The target is the bacterial large ribosomal subunit protein uL24: MRIRSGDKVLVIAGKEKGKEGTVDRQLTKENRIVVEGVNFITRHVKPRPGVRQSGRIQQEAPIHISNVVLICNKCSKPMKPKIVFLETGARVRSCPKCQEVIDDAR

The starting nanobody, numbered sequentially along its chain, is: QVQLQESGGGLVQAGGSLRLSCTTSGFVSSIDVVSWFRQAPGEEREFVGRIDVSDGSTRYADSVKGRFTISRDNAKNTFYLQMNSLKTEDTAVYYCAARLYDEEYKFWGQGTQVTVSS

This is the structural model for those sequences.
């Protein structure tokens, strides 16, 4: 499943099930993503020379891509996107429920 | 070293507008994304919106879409959250956060209070 920064996802499994959010980044080696506002943890970062922020720091922890589905930005329904090719040869994602192209390039 | 400082919070009447600033200092060339979050008392921190530094693209939470706009100045060291058509449910402490290249976690500001009265 190809998930991109800026996509909207629904968490379908685990302790965050039912939450929606915007993808911040993909950790491709781990098949995990960071979703804005989802799966907050508290980290204890020791003060050290060169450390920009220390102490008790909240942040979103990665979640596995198998625990999410994309939400179409046009019809707002959970869906598995289809790959279609434009006349230019560009490969884009489309929603099978509303048939709209969901990539930001319009 | 990257530090973030929010400013511009305050008391505003419902229907009004307010502009928050997030001033970044240090190695600003390492910033990949700037995000805005908010947190009301007793609630979890909620995503408001983000701007991708490389191309200027923005994304917003559904609750603020059409009312809030994120932008940056030409010097690229200050980011703005323009809040229009404010509602009492927008009352919260607002945070900006920066994610740097190849970092797993964000750097957070101290927060600025926004209070919307009816």
């Amino acid at each position: 499943m190809r998930i991109r920064s800026g996509d909207k996802v629904l968490v379908i499994a685990g302790k965050e099930k039912g939450k929606e959010g915007t993808v911040d980044r993909q950790l491709t080696k781990e098949n995990r993503i960071v979703v804005e506002g989802v799966n907050f943890i508290t980290r204890h970062v020791k003060p050290r020379p060169g450390v920009r922020q220390s102490g008790r720091i909240q942040q979103e922890a990665p979640i596995h891509i198998s625990n999410v589905v994309l939400i179409c930005n046009k019809c707002s329904k959970p869906m598995k996107p289809k790959i279609v090719f434009l006349e230019t040869g560009a490969r884009v994602r489309s929603c099978p429920k509303c048939q709209e192209v969901i990539d930001d390039a319009r | 070293q990257v530090q973030l400082q929010e400013s511009g919070g305050g008391l505003v009447q419902a229907g009004g507008s307010l502009r928050l600033s997030c001033t970044t200092s240090g190695f600003v060339s390492s910033i990949d994304v700037v995000s805005w979050f908010r947190q009301a008392p007793g609630e979890e921190r909620e995503f408001v919106g983000r701007i991708d530094v490389s191309d200027g693209s923005t994304r917003y939470a559904d609750s603020v879409k059409g009312r809030f706009t994120i932008s940056r100045d030409n010097a690229k060291n200050t980011f703005y959250l323009q809040m229009n058509s404010l509602k009492t449910e927008d009352t919260a402490v607002y945070y900006c956060a920066a994610r740097l290249y190849d970092e797993e976690y964000k750097f957070w500001g101290q927060g600025t209070q926004v209070t919307v009265s009816s």

All structures and changes in binding described here are computed predictions, not measurements.

With Asp32→Glu, Glu103→Asp and Tyr105→Pro in place, the target is predicted to be engaged better than by the starting design. In CDR3, the shorter Asp103 gives up a salt bridge to target Arg52 and a backbone hydrogen bond to target Arg25. Tyr105 lay against target Arg43 and Gln59, whereas proline only grazes the latter. Position 32 in CDR1 has no steady contact either way. These thinner contacts do not explain the gain, although proline may usefully stiffen the loop. This mutant becomes the running best.

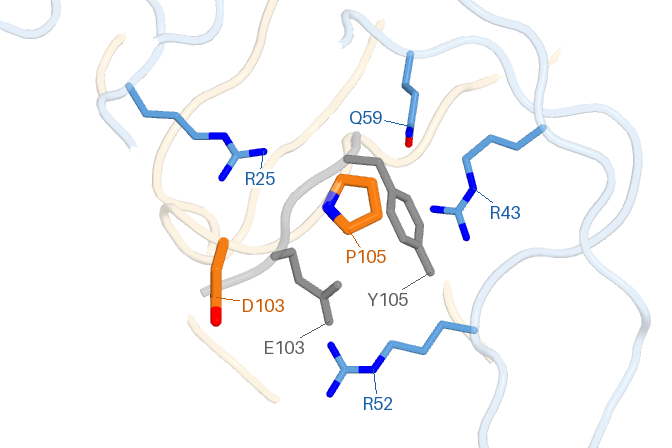
Tyr105→Pro and Glu103→Asp, with old side chains in gray, new ones in orange, and target Arg25, Arg43, Arg52 and Gln59 in blue. Throughout, dashed lines are the polar contacts of just the one model drawn; the text follows the consensus of the predictions, so the two can differ.

Per the model, Leu100→Phe with Lys106→Tyr probably impairs recognition of the target severely, and no reliable bound arrangement emerges. Both sites are in CDR3. Leu100 only brushed target Arg52, but Lys106 formed salt bridges with target Glu36 and Glu60. A neutral tyrosine cannot replace those charge pairs, which makes position 106 the likelier cause.

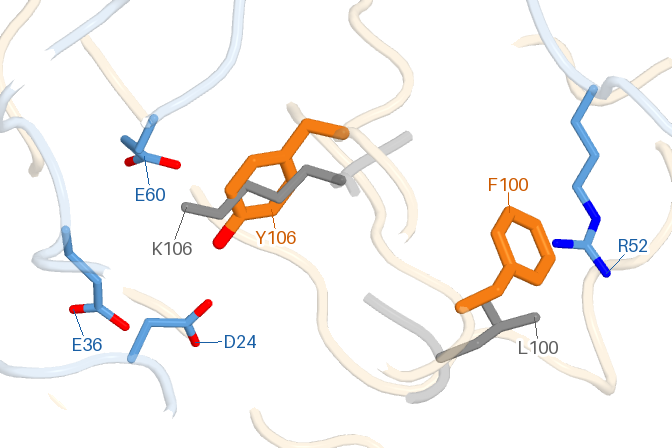
Lys106→Tyr and Leu100→Phe beside target Asp24, Glu36, Arg52 and Glu60.

With Asp102→Gly and Phe107→Tyr, both in CDR3, the binder is expected to hold the target far less firmly, and its placement becomes uncertain. Asp102 rested against target Arg25 and made a backbone hydrogen bond to it, while Phe107 lay on target Arg52 and Gln53. Glycine may loosen the loop and tyrosine adds a polar hydroxyl, but their effects cannot be separated here.

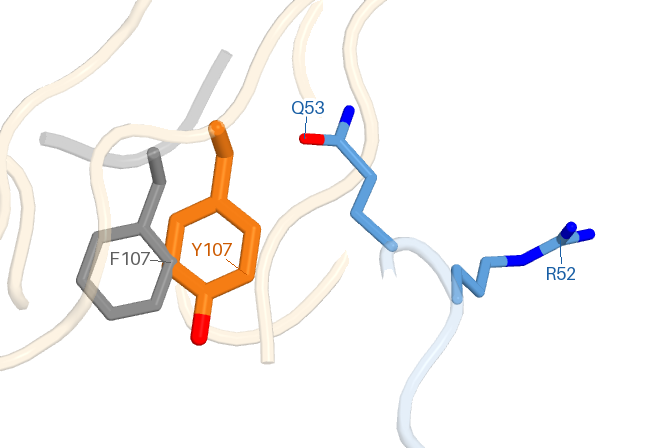
Phe107→Tyr beside target Arg52 and Gln53.

For Lys106→Tyr combined with Phe107→Tyr, predicted binding deteriorates sharply versus the running best. The mutant has no dependable docked position, so only the old contacts can be read. It again lacks the positive charge that paired with target Glu36 and Glu60, and it also alters the ring next to target Arg52 and Gln53.

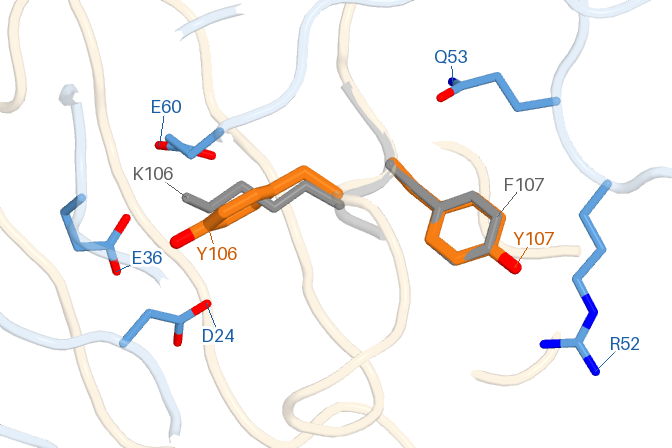
Lys106→Tyr and Phe107→Tyr, overlaid on the earlier pose, with target Glu36, Arg52, Gln53 and Glu60.

When Arg59→Gln and Lys106→Ile are put into the binder, computed affinity for the target falls steeply, leaving the complex ill defined. Binder Arg59, in CDR2, sat against target Gly6 and Thr22 and hydrogen-bonded to the Gly6 backbone. Isoleucine at 106 offers only hydrocarbon to two target glutamates. The similar outcome with tyrosine and isoleucine suggests that the missing charge matters more than the shape of the replacement.

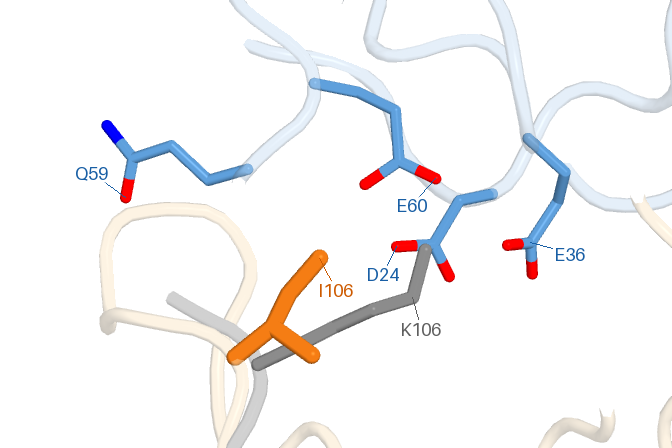
Lys106→Ile, overlaid on the earlier pose, with target Asp24, Glu36, Gln59 and Glu60.

The mutant carrying Asp102→Gly, Asp103→Glu and Phe107→Tyr, set against the running best, is predicted to be a roughly equivalent binder. Gly102 loses its hold on target Arg25, which Glu103 touches as lightly as aspartate did. Tyr107 only skims target Gln53, while framework Gln3 picks up contact with target Arg52. Asp103→Glu alone distinguishes this mutant from the much poorer Gly102/Tyr107 one, so it appears to compensate, though its contacts do not show how. The running best is unchanged.

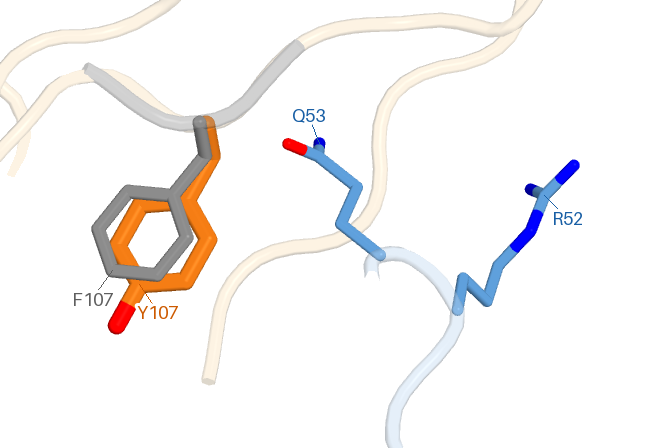
Phe107→Tyr with target Arg52 and Gln53.

With Asp102→Trp, Lys106→Asn and Phe107→Tyr in place, modelled engagement of the target is far worse than for the running best, with no trustworthy binding geometry. Tryptophan puts a bulky ring where a small acid met target Arg25. Asparagine at 106 is polar but short and uncharged, so polarity alone may not satisfy target Glu36 and Glu60. Any of the three CDR3 substitutions could contribute.

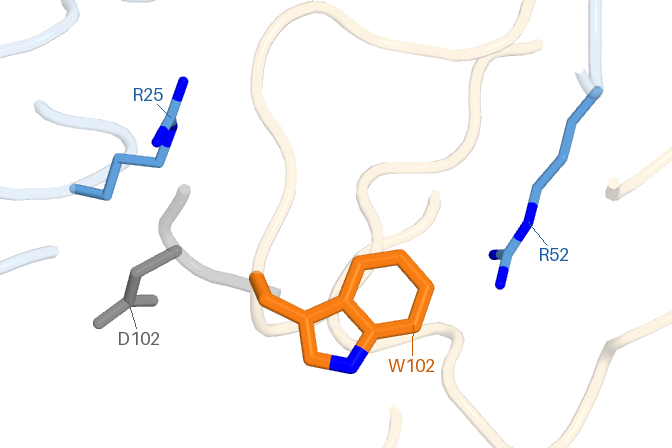
Asp102→Trp, overlaid on the earlier pose, with target Arg25 and Arg52.

According to the model, Arg99→Ile with Lys106→Tyr probably weakens recognition greatly, and the binder cannot be placed with confidence. Arg99 in CDR3 lay against target Asp24 and Arg25, forming a salt bridge with the former while sitting near the like charge of the latter. Isoleucine removes that possible repulsion, but the mutant also forfeits charge pairing with target Asp24, Glu36 and Glu60, which presumably costs much more.

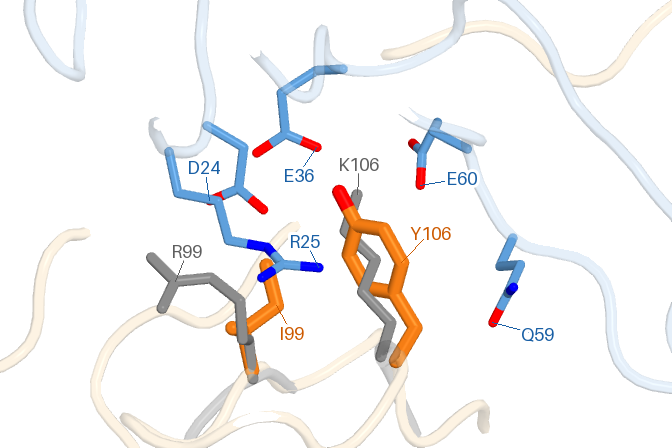
Lys106→Tyr and Arg99→Ile, overlaid on the earlier pose, with target Asp24, Arg25, Glu36 and Glu60.

With Ser35→Asn in CDR1 and Arg50→Tyr in CDR2, the binder is predicted to hold the target much less firmly and finds no clear position on it. Ser35 hydrogen-bonded to target Glu36, and Arg50 formed salt bridges with target Asp24 and Glu36. Tyrosine lacks the charge and asparagine needs more room than serine, so either could disturb this acidic patch.

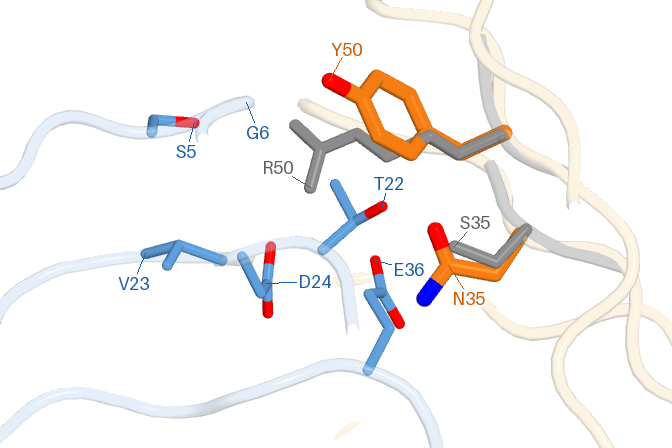
Arg50→Tyr and Ser35→Asn, overlaid on the earlier pose, with target Thr22, Val23, Asp24 and Glu36.

For Pro105→Leu together with Phe107→Arg, predicted binding improves over the running best. Where proline only grazed target Gln59, leucine reaches target Val45 and Ile57, a natural match between aliphatic side chains. Binder Glu104 and Lys106 also gain backbone hydrogen bonds to target Gln59. Arg107 keeps just a faint contact with target Gln53 in place of the ring's packing. The contacts point to leucine as the source of the gain, although it is not tested alone. Both substitutions are carried forward.

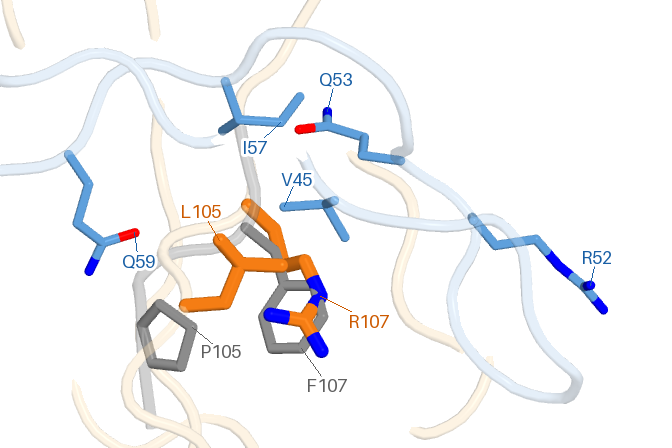
Pro105→Leu and Phe107→Arg among target Val45, Arg52, Gln53, Ile57 and Gln59.

When Arg59→Gln and Arg107→Phe are introduced, computed affinity rises. Binder Gln59 stays against target Gly6 and Thr22 but lacks arginine's hydrogen bond to the Gly6 backbone. Phe107 touches target Gln53 only lightly, as arginine did, and the backbone hydrogen bond of binder Lys106 shifts from target Gln59 to Gln53. The contacts offer no clear reason for the gain, though removing a positive charge in the vicinity of target Arg52 might help. This mutant becomes the running best, which also suggests that Lys106→Ile was the liability when paired with Arg59→Gln earlier.

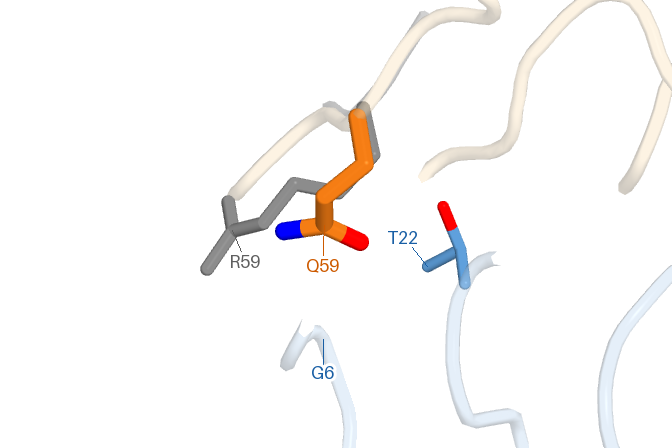
Arg59→Gln beside target Gly6 and Thr22.

Per the model, Gln59→Arg with Phe107→Tyr probably impairs recognition of the target. Binder Arg59 regains its hydrogen bond to the backbone of target Gly6, and Tyr107 settles against target Val51 instead of brushing Gln53. Added contacts thus do not guarantee a better prediction, and they do not reveal which substitution is responsible. Neither is kept.

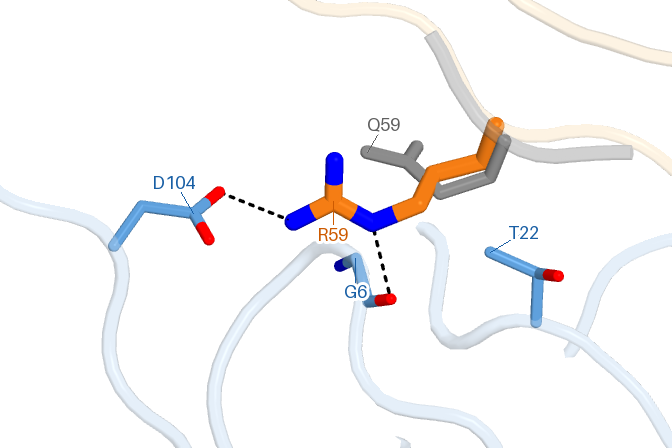
Gln59→Arg beside target Gly6, Thr22 and Asp104.

With Gln59→Arg and Lys106→Tyr, the binder is expected to grip the target far less firmly, and no convincing complex forms in the model. Lys106 paired with target Glu36 and Glu60, lay along Glu60 and made a backbone hydrogen bond to target Gln53. Because arginine at binder position 59 is compatible with a defined interface in several earlier designs, the loss of lysine is the more plausible cause.

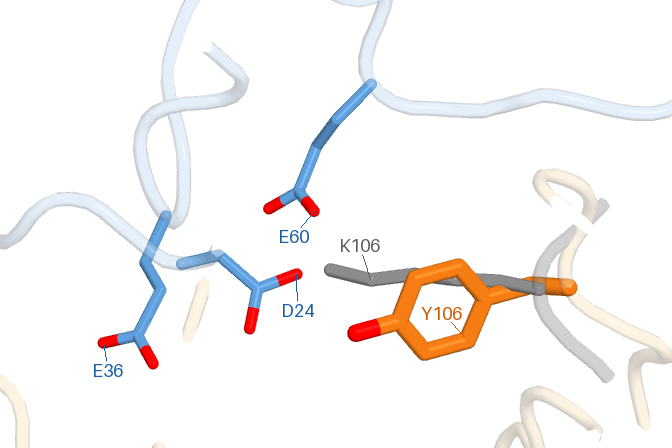
Lys106→Tyr beside target Asp24, Glu36 and Glu60.

For Arg50→Lys, Leu105→Ser and Lys106→Val together, modelled binding deteriorates greatly versus the running best, and the docking is unresolved. Lysine at 50 keeps the charge but not the broad guanidinium group suited to spanning target Asp24 and Glu36. Serine is a poor substitute for leucine against target Val45, and valine cannot form the salt bridges of Lys106. Since position 106 changes too, this mutant does not establish whether lysine could serve at 50.

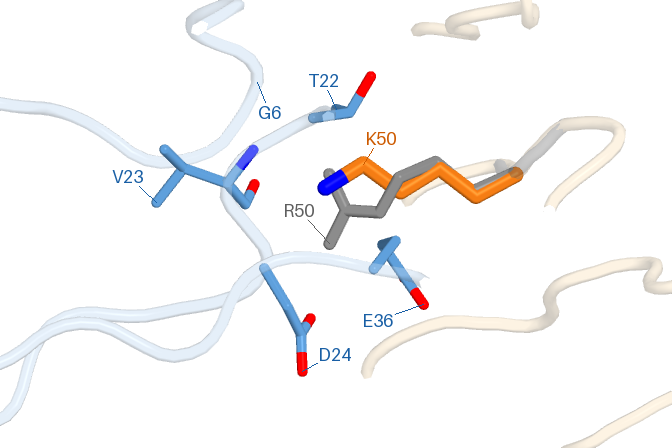
Arg50→Lys, overlaid on the earlier pose, with target Thr22, Val23, Asp24 and Glu36.

When Gln59→Glu and Arg99→Trp are put into the binder, predicted affinity falls a long way, with no credible bound orientation. Tryptophan removes the salt bridge to target Asp24 and adds bulk beside target Arg25. Glutamate brings a negative charge to a site that met the uncharged target Gly6 and Thr22. Either may be costly, and Lys106 is evidently not enough to sustain the modelled interface.

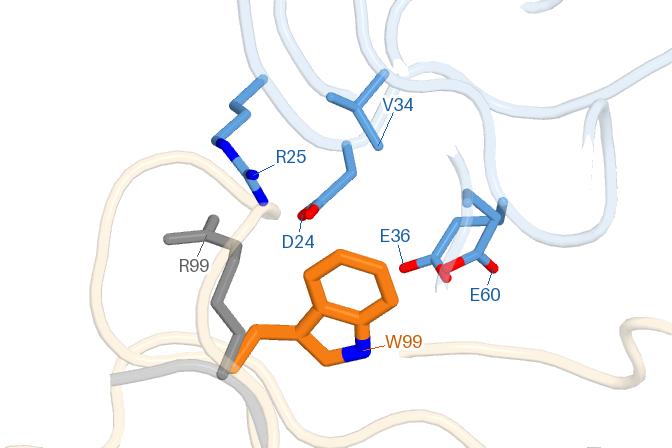
Arg99→Trp, overlaid on the earlier pose, with target Asp24, Arg25, Val34 and Glu36.

The mutant with Val33→Asn and Arg99→Lys, set against the running best, is predicted to be a much weaker binder. Lys99 keeps its charge yet only grazes target Asp24, losing the salt bridge and the packing against target Arg25. In CDR1, Asn33 loses valine's light contacts with target Asp24 and Glu36. Elsewhere, binder Gln59 gains a hydrogen bond to target Thr22 and binder Glu104 a salt bridge to target Arg25. However, binder Gln1, Ser35 and Phe47 lose their contacts with target Val51, Glu36 and Thr22, respectively, and binder Lys65 approaches the like-charged target Lys8. Charge alone may therefore be insufficient at 99, although Asn33 could share the blame.

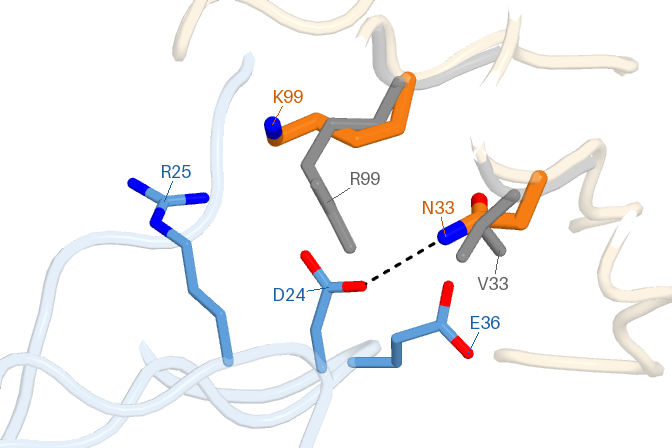
Arg99→Lys and Val33→Asn beside target Asp24, Arg25 and Glu36.

The best design overall is the mutant produced by Arg59→Gln and Arg107→Phe. It differs from the start by Asp32→Glu, Arg59→Gln, Glu103→Asp and Tyr105→Leu, and is predicted to bind far better, with a confidently modelled interface. Its sequence is: QVQLQESGGGLVQAGGSLRLSCTTSGFVSSIEVVSWFRQAPGEEREFVGRIDVSDGSTQYADSVKGRFTISRDNAKNTFYLQMNSLKTEDTAVYYCAARLYDDELKFWGQGTQVTVSS

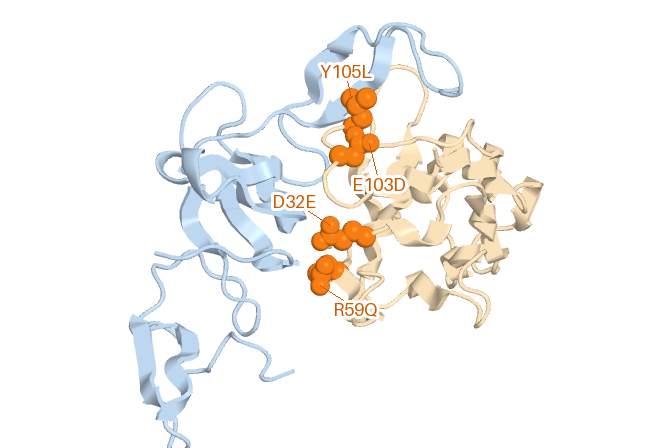
The final complex, with the target in pale blue, the binder in pale orange and the side chains that differ from the start as orange spheres.

The predictions favor a binder that meets the target's acidic Asp24, Glu36 and Glu60 with long, positively charged side chains: arginine at 50 and 99 and lysine at 106, supported by a small hydrogen-bonding serine at 35. Every mutant that replaces one of these fares far worse, though none replaces one in isolation. Around this core, untested framework residues supply further contacts. Binder Phe37, Arg45 and Trp108 lie against target Phe40, and binder Glu44 and Asp62 pair with target Lys19 and Lys8.

The room for predicted improvement lies outside the charged core. The preferred combination has an aliphatic leucine at 105 against target Val45, a neutral glutamine at 59 against target Gly6 and Thr22, and phenylalanine at 107, with binder Glu104 pairing with target Arg43. Tyrosine at 107 appears in no improved mutant. Above all, the predictions argue against neutral replacements at 50, 99 or 106, and against assuming that lysine can stand in for arginine.